Nanobody design against a DUF86 domain-containing protein

The site on this DUF86 domain-containing protein from Pseudomonadota poses a problem of mixed chemistry. Its helices and loops set aliphatic side chains among acids and lysines, so a binder has to cover nonpolar surface without stranding charges away from water. All structures and outcomes described here come from computation, and none has been measured.

Target sequence: MNRSDLERLRDAREYVKYAIQDAGGLSAKALAQARQPQHATLFDLVVIGETLNKVSAELKAAAPSLPWKAVTNLRNIIVHSYWLIDLEIVAAVIEKDLDPLLAELTKLIEFVERTGK

Starting nanobody: QVQLVESGGGLVQAGGSLKVSCAASGRNFQLYAMAWFRQAPGKEREFVSGISPDGSTYYADSVKGRFTISRDNTKNTVSLQMDSLKPEDTAVYYCAATYTFMKIPVTSGKYDYWGQGTQVTVSS

Modelled complex:
């Protein structure tokens, strides 16, 4: 059974919240020395990227403010090339991108719930 | 971390074309938002063009239709093709990078990494 776009958006939003929590406000240096928050945060980012990648092309086109390709690219590097990921990038995503991403996902979820798309 | 080196600047007559390039060293180039800024003497550094990690492009109104930004993630380069150049395009052109996959910033203070700049001079 395929998951709906709305189910995918809700799951992605939940994992954005987990990523914020799991990182615990740690700097890149601190994250590099703290295996558990590091691994939890990386897993959360993988789930976000995988889940958003599978949202329909129609819905993605209707919400161009979301970084559909960029989150997939980050997920791909974590999954296939984890030894190459720069934890400064992970920390910057957490610091700069997750709150705006959460807000945009929430707007899109509300739009889809209201319109039945 | 990334280090950025610009090249390709020079002197060109008005109406001419020039391509500036930025070589990036460091890991994860494909995750950076990249931009070109320029600064004429006595003026503030201004946004020229940007390209997101996923290849979406952005242009200041003053250069739209004349300039084309591109990136090559396999060679870790970003380029700016500048056509129909005008004397007011004369400036030092700077390559800049930051970590973000949300909307590309258009203010210089949002960029973490900068090149040394390359001079473009357009003669009348």
């Amino acid at each position: 059974m395929n998951r709906s776009d709305l189910e995918r958006l809700r799951d992605a939003r939940e994992y954005v919240k987990y990523a914020i929590q799991d990182a615990g406000g740690l700097s890149a240096k601190a994250l590099a020395q703290a295996r558990q928050p590091q691994h939890a945060t990386l897993f959360d980012l993988v789930v976000i990227g995988e889940t958003l990648n599978k949202v329909s092309a129609e819905l993605k086109a209707a919400a161009p403010s979301l970084p559909w390709k960029a989150v997939t690219n980050l997920r791909n590097i974590i999954v296939h090339s984890y030894w190459l990921i720069d934890l400064e990038i992970v920390a910057a995503v957490i610091e700069k991108d997750l709150d705006p991403l959460l807000a945009e996902l929430t707007k899109l979820i509300e739009f889809v719930e209201r319109t039945g798309k | 971390q990334v280090q950025l080196v610009e090249s390709g600047g020079g002197l060109v007559q008005a109406g001419g074309s020039l391509k500036v390039s930025c070589a990036a060293s460091g890991r994860n180039f494909q995750l950076y938002a990249m931009a070109w800024f320029r600064q004429a003497p006595g003026k503030e550094r201004e946004f020229v063009s940007g390209i997101s990690p996923d290849g979406s492009t952005y242009y200041a109104d003053s250069v739209k239709g004349r300039f084309t930004i591109s990136r090559d993630n396999t060679k870790n380069t970003v380029s700016l093709q500048m056509d129909s150049l005008k004397p007011e395009d004369t400036a030092v052109y700077y390559c800049a990078a930051t970590y973000t996959f949300m909307k590309i910033p258009v203010t210089s203070g949002k960029y973490d990494y900068w090149g040394q700049g390359t001079q473009v001079t357009v003669s009348s």

Numbering runs sequentially along each chain and follows no antibody scheme. Each mutant is built on, and compared with, the best design so far, called the parent sequence.

The first mutant combines Gln30Gly and Leu31Phe in the binder's CDR1 loop. Gln30 rests against target Ile77, and Leu31 against Asn73, Leu74, Ile77 and Ile89. The binder carrying both edits is predicted to underperform the parent sequence. It cannot be placed reliably on the target, and either the flexible glycine or the bulky ring could be responsible.

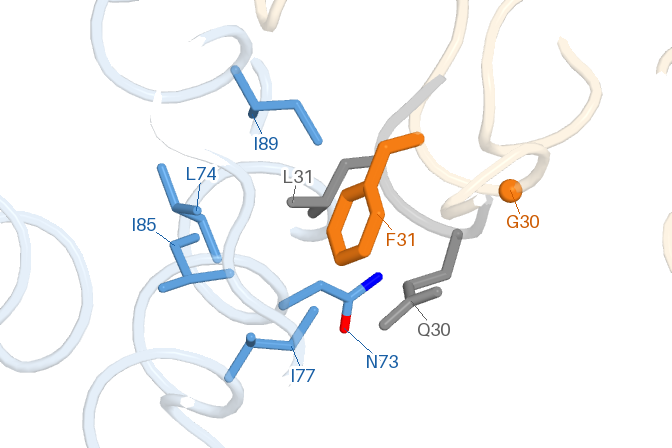
Gln30Gly and Leu31Phe, with old side chains in gray, new ones in orange, and target Asn73, Leu74, Ile77, Ile85 and Ile89 in blue. Throughout, dashed lines are the polar contacts of just the one model drawn; the text goes by what most predictions agree on, which may be fewer bonds.

Leu31Phe alone replaces the same leucine, amid target Asn73, Leu74, Ile77 and Ile89, while keeping Gln30. Predicted binding is impaired, again without a dependable bound structure. The ring is thus enough to do harm, perhaps because it is too large for this patch.

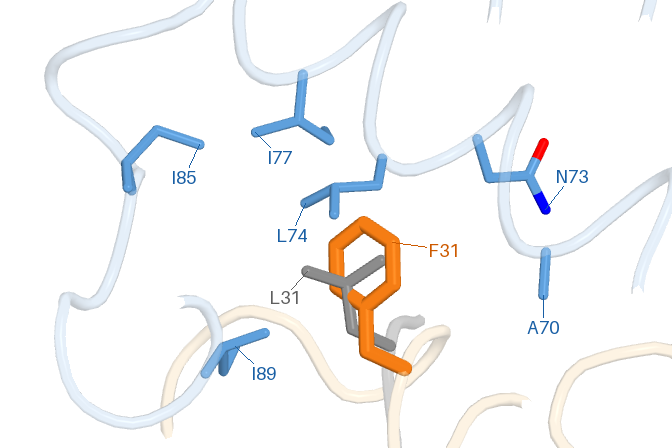
Leu31Phe among target Ala70, Asn73, Leu74, Ile77 and Ile89.

Gln30Ile comes together with Tyr99Thr in CDR3. Gln30 touches target Ile77, while Tyr99 lies against Glu88, Ile89 and Ala92 and hydrogen-bonds through its backbone to Lys96. Computed affinity improves, and this mutant becomes the parent sequence. Ile30 meets target Asn73, and Thr99 keeps only Ile89. In CDR2, binder Asp54 gains contact with target Pro67 and hydrogen bonds to the backbone of Trp68 and Lys69, while binder Gln1 loses its bond to Glu88. The nanobody may be settling closer on the CDR2 side, though neither edit can be credited alone.

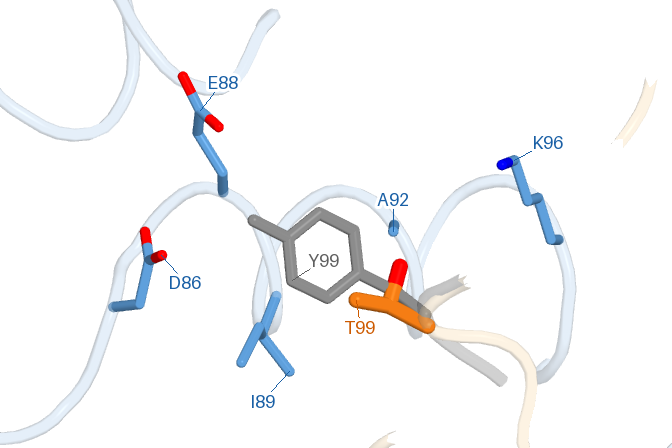
Tyr99Thr near target Asp86, Glu88, Ile89, Ala92 and Lys96.

Asn28Ser shortens a CDR1 residue that hydrogen-bonds to the target backbone at Leu84 and Asp86 and touches Ile89. The edit greatly destabilizes the modelled complex. Serine keeps those partners, so the local contacts do not explain the decline. Binder Ile30 and Leu31 both lose target Asn73, and binder Asp54 loses Pro67, suggesting that the shorter side chain keeps its bonds by shifting the nanobody.

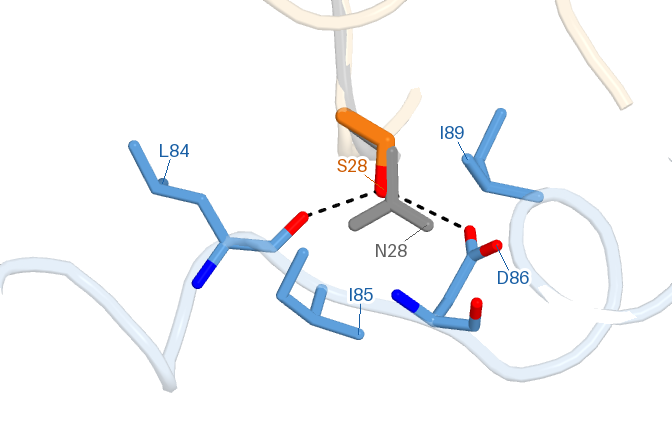
Asn28Ser, with the old binder laid onto the new pose, beside target Leu84, Ile85, Asp86 and Ile89.

Ile30Pro changes the CDR1 residue resting on target Asn73. With proline present, predicted binding appears diminished. Pro30 only grazes Asn73, and binder Asp54 loses its contact with target Pro67 and its bonds to the Trp68 and Lys69 backbone. Proline's restricted geometry may alter CDR1 enough to affect how CDR2 sits.

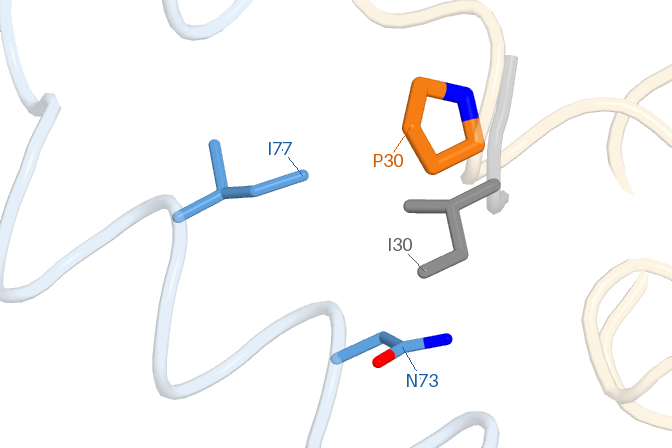
Ile30Pro beside target Asn73 and Ile77.

Leu31Ile substitutes an isomer for the leucine that contacts target Asn73, Leu74, Ile77 and Ile89. The edit is expected to strongly disfavor complex formation, and no trustworthy arrangement emerges. Isoleucine matches leucine in size but branches nearer the backbone. Taken with phenylalanine, this suggests that the patch selects for shape as well as hydrophobicity.

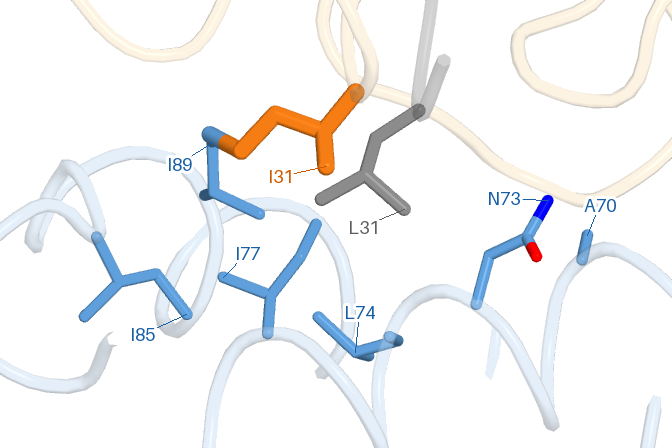
Leu31Ile among target Asn73, Leu74, Ile77, Ile85 and Ile89.

Met102Ser alters a CDR3 side chain that stretches across target Pro67, Asp97, Pro100, Leu101 and Glu104. This binder is predicted to bind less well than the parent sequence. Serine hydrogen-bonds to Asp97 but reaches none of the others, and that polar contact probably cannot repay the nonpolar surface left uncovered.

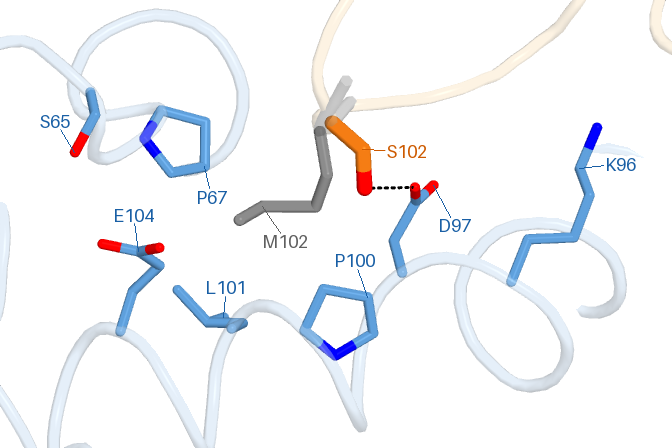
Met102Ser near target Pro67, Asp97, Pro100, Leu101 and Glu104.

Thr100Gly and Phe101Leu change neighbors in CDR3. Thr100 hydrogen-bonds to target Asp97, and Phe101 lies against Pro67, Ala70, Val71, Leu74, Val93 and Asp97, also bonding to Asp97 through its backbone. Computed binding is roughly preserved, and the parent sequence stays. Glycine hardly reaches Asp97, while leucine loses Val71 and Leu74 but keeps the rest. A smaller hydrophobe seems tolerable here, although one edit could be offsetting the other.

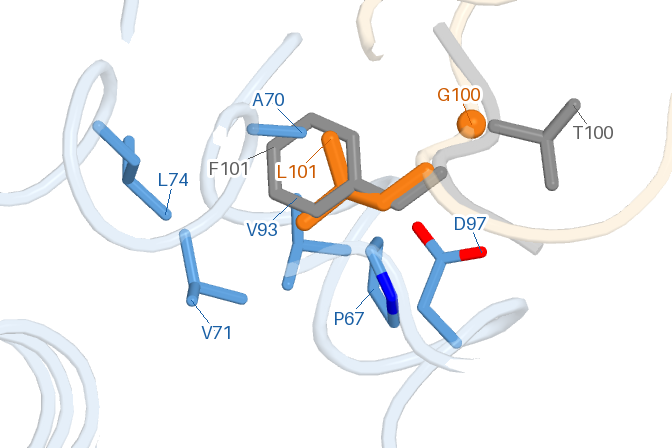
Thr100Gly and Phe101Leu with target Pro67, Ala70, Val71, Leu74, Val93 and Asp97.

Thr99Glu puts an acid where the binder's threonine touches target Ile89. Predicted affinity declines sharply from that of the parent sequence, and the binding geometry becomes uncertain. A carboxylate is plausibly costly to bury against isoleucine, especially with the target's Glu88 nearby.

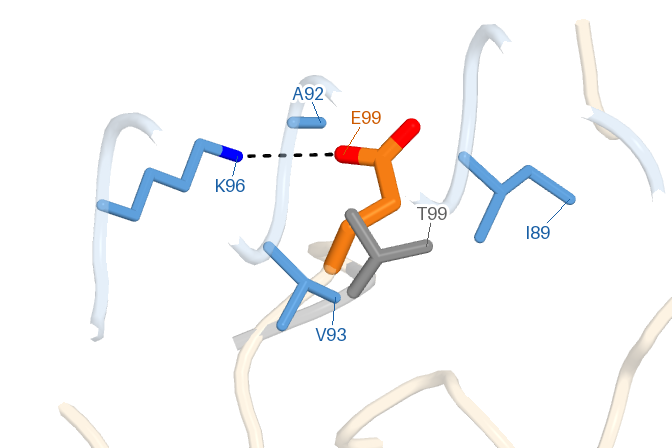
Thr99Glu near target Ile89, Ala92, Val93 and Lys96.

Pro53Lys and Asp54Asn both fall in CDR2. Pro53 just brushes target Ala70, whereas Asp54 contacts Pro67 and Lys69 and hydrogen-bonds to the backbone of Trp68, Lys69 and Ala70. Together the edits severely destabilize the predicted complex, leaving no credible placement. Aspartate suits the exposed backbone amides at the start of a helix, and neutral asparagine may serve them less well, but the lysine could equally be the cause.

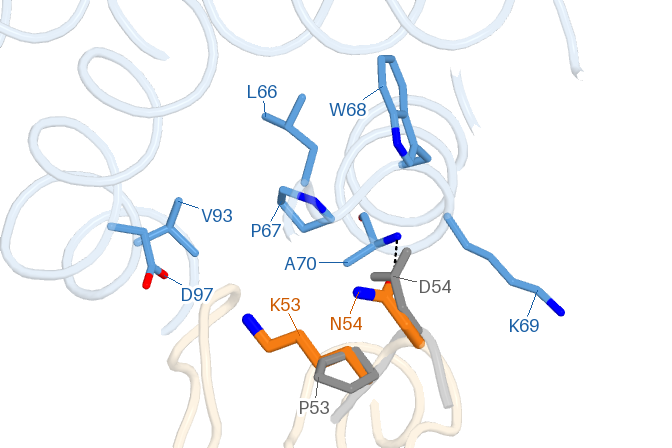
Pro53Lys and Asp54Asn beside target Pro67, Trp68, Lys69 and Ala70.

Pro53Phe changes only the proline at the edge of target Ala70. Modelled binding is greatly impaired, with no reliable contacts to inspect. Both mutants that replace this proline fare badly, so it may hold CDR2 in shape, or there may be no room for a large side chain.

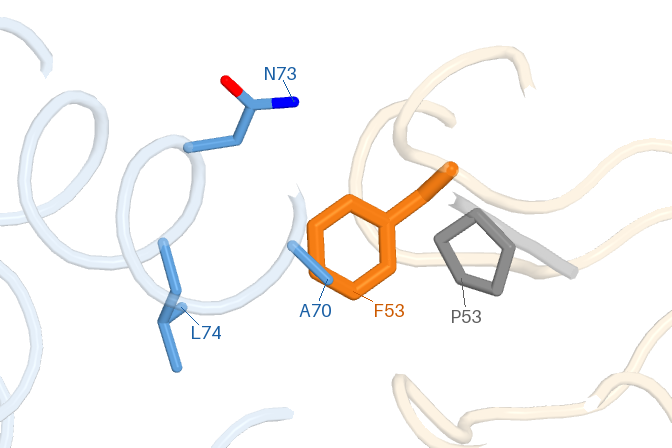
Pro53Phe near target Ala70, Asn73 and Leu74.

Arg27Tyr and Asn28Met change CDR1 where it meets a target loop. Arg27 hydrogen-bonds to the backbone of target Trp83 and leans on Leu84, while Asn28 bonds to the Leu84 and Asp86 backbone and touches Ile89. Expected to strongly disfavor complex formation, the pair yields no well-defined bound structure. Methionine cannot reproduce asparagine's side-chain hydrogen bonds, which may contribute, but the effects of the two edits cannot be separated.

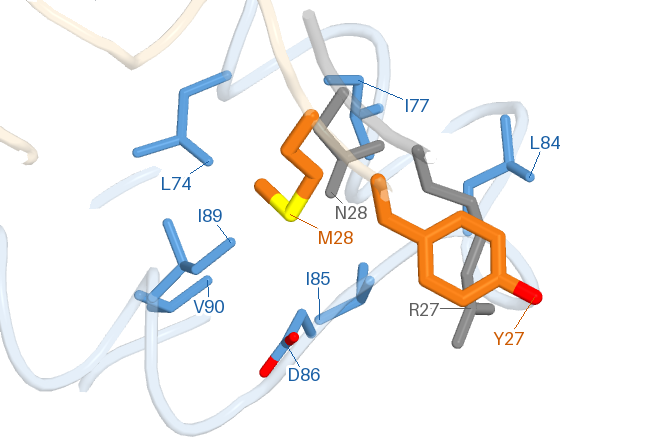
Arg27Tyr and Asn28Met near target Leu84, Ile85, Asp86 and Ile89.

Tyr32Arg replaces a CDR1 ring that lies against target Ile89. The binder carrying it is predicted to outperform the parent sequence, and the edit is carried forward. Arginine keeps the Ile89 contact and adds a salt bridge to target Asp86, while binder Thr99 gains Ala92. It probably suits this spot because its aliphatic stem covers nonpolar surface while its charged tip reaches the acid.

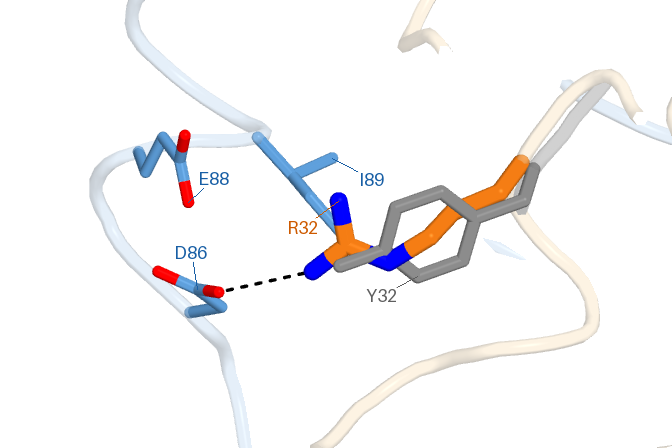
Tyr32Arg beside target Asp86, Glu88 and Ile89.

Leu31Phe now enters a parent sequence containing Ile30, Arg32 and Thr99, where leucine still touches target Asn73, Leu74, Ile77 and Ile89. Predicted binding is impaired. The ring reaches the same residues, but binder Asn28 loses its bond to the Asp86 backbone, and binder Arg32 loses both its salt bridge and Ile89. The extra bulk appears to be accommodated at its neighbors' expense.

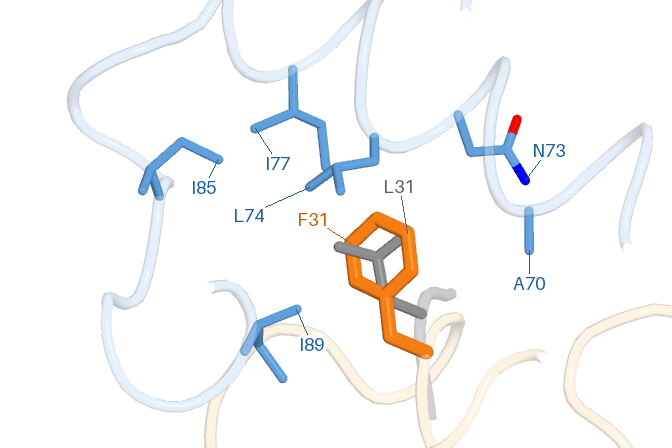
Leu31Phe with target Asn73, Leu74, Ile77, Ile85 and Ile89.

Thr100Ser removes a methyl group from the CDR3 residue that hydrogen-bonds to target Asp97. Computed affinity improves, and serine joins the parent sequence. It makes only marginal contact with Asp97 and nothing new appears elsewhere, so the contacts do not explain the gain.

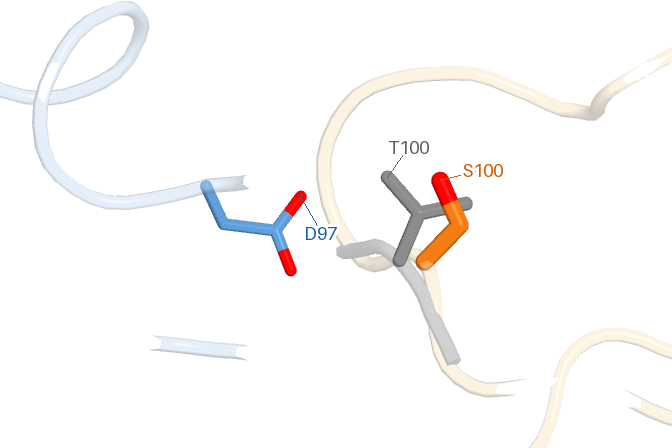
Thr100Ser beside target Asp97.

Thr98Val swaps hydroxyl for methyl in a CDR3 residue that hydrogen-bonds to target Lys96. The edit leaves the modelled complex about as stable as before and is not kept. Valine loses the bond and scarcely meets the lysine. That bond may be worth little because water can satisfy the lysine instead.

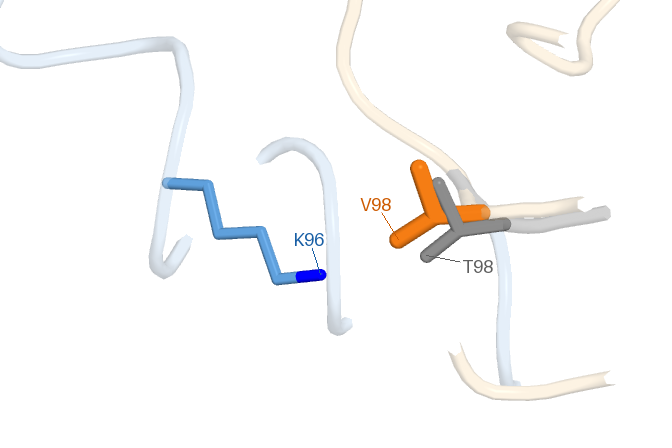
Thr98Val beside target Lys96.

Thr99Tyr restores the starting residue where threonine now touches target Ile89 and Ala92 and bonds through its backbone to Lys96. With tyrosine present, predicted binding appears greatly diminished. Tyrosine keeps those contacts and adds Glu88, and binder Asp112 gains a salt bridge to Lys96, but binder Arg32 loses both Asp86 and Ile89. The ring probably competes with the arginine for space, and its added contacts seem a poor exchange.

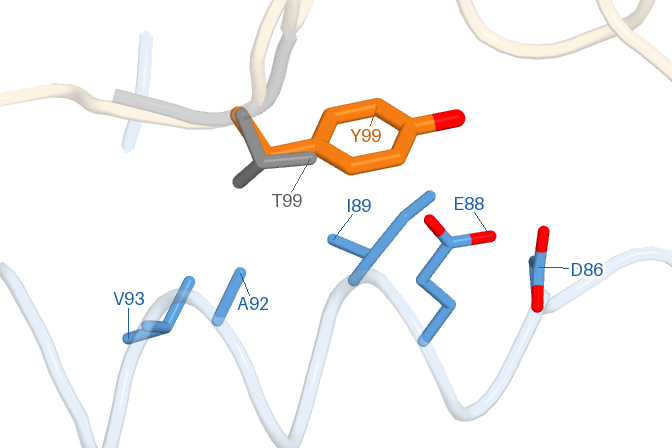
Thr99Tyr near target Asp86, Glu88, Ile89, Ala92 and Val93.

The best design overall carries Gln30Ile, Tyr32Arg, Tyr99Thr and Thr100Ser. It is predicted to bind far better than the starting nanobody, with a confidently modelled interface.

Final sequence: QVQLVESGGGLVQAGGSLKVSCAASGRNFILRAMAWFRQAPGKEREFVSGISPDGSTYYADSVKGRFTISRDNTKNTVSLQMDSLKPEDTAVYYCAATTSFMKIPVTSGKYDYWGQGTQVTVSS

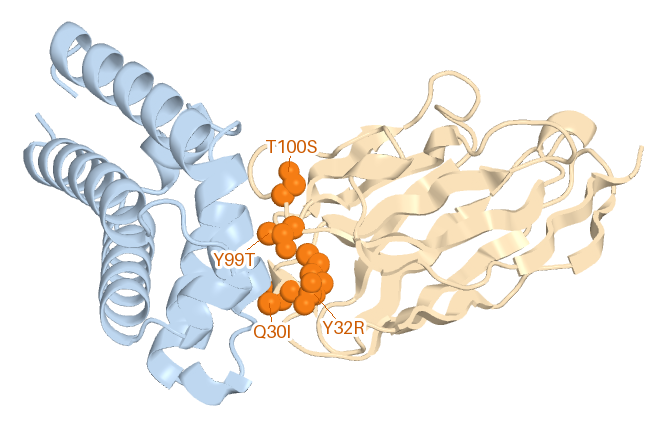
The whole final complex, with the target in pale blue, the binder in pale orange, and side chains that differ from the start as orange spheres.

The predictions favor a binder that covers this target's nonpolar surface with well-fitted side chains. Binder position 31 calls for leucine, over isoleucine or phenylalanine, against target Leu74, Ile77 and Ile89. Binder Phe101 and Met102 cover the surface around target Pro67, Val93 and Leu101. Leucine is tolerated at 101, at least alongside Gly100, while the long methionine is preferred to serine at 102. Isoleucine is favored over proline at 30, though its advantage over glutamine is not isolated.

The favored polar contacts run largely to the target's backbone, from binder Arg27 and Asn28 to Trp83, Leu84 and Asp86, and from binder Asp54, with Pro53 retained beside it, to Trp68 through Ala70. Arginine at binder position 32 pairs with target Asp86 and is best accompanied by a small, neutral threonine at 99, where tyrosine and glutamate should be avoided. The side-chain hydrogen bonds from binder positions 98 and 100 appear dispensable, with serine preferred at 100. The predictions also argue against shortening Asn28, placing a large residue at 53, or adding bulk around target Ile89 that displaces the binder's Arg32.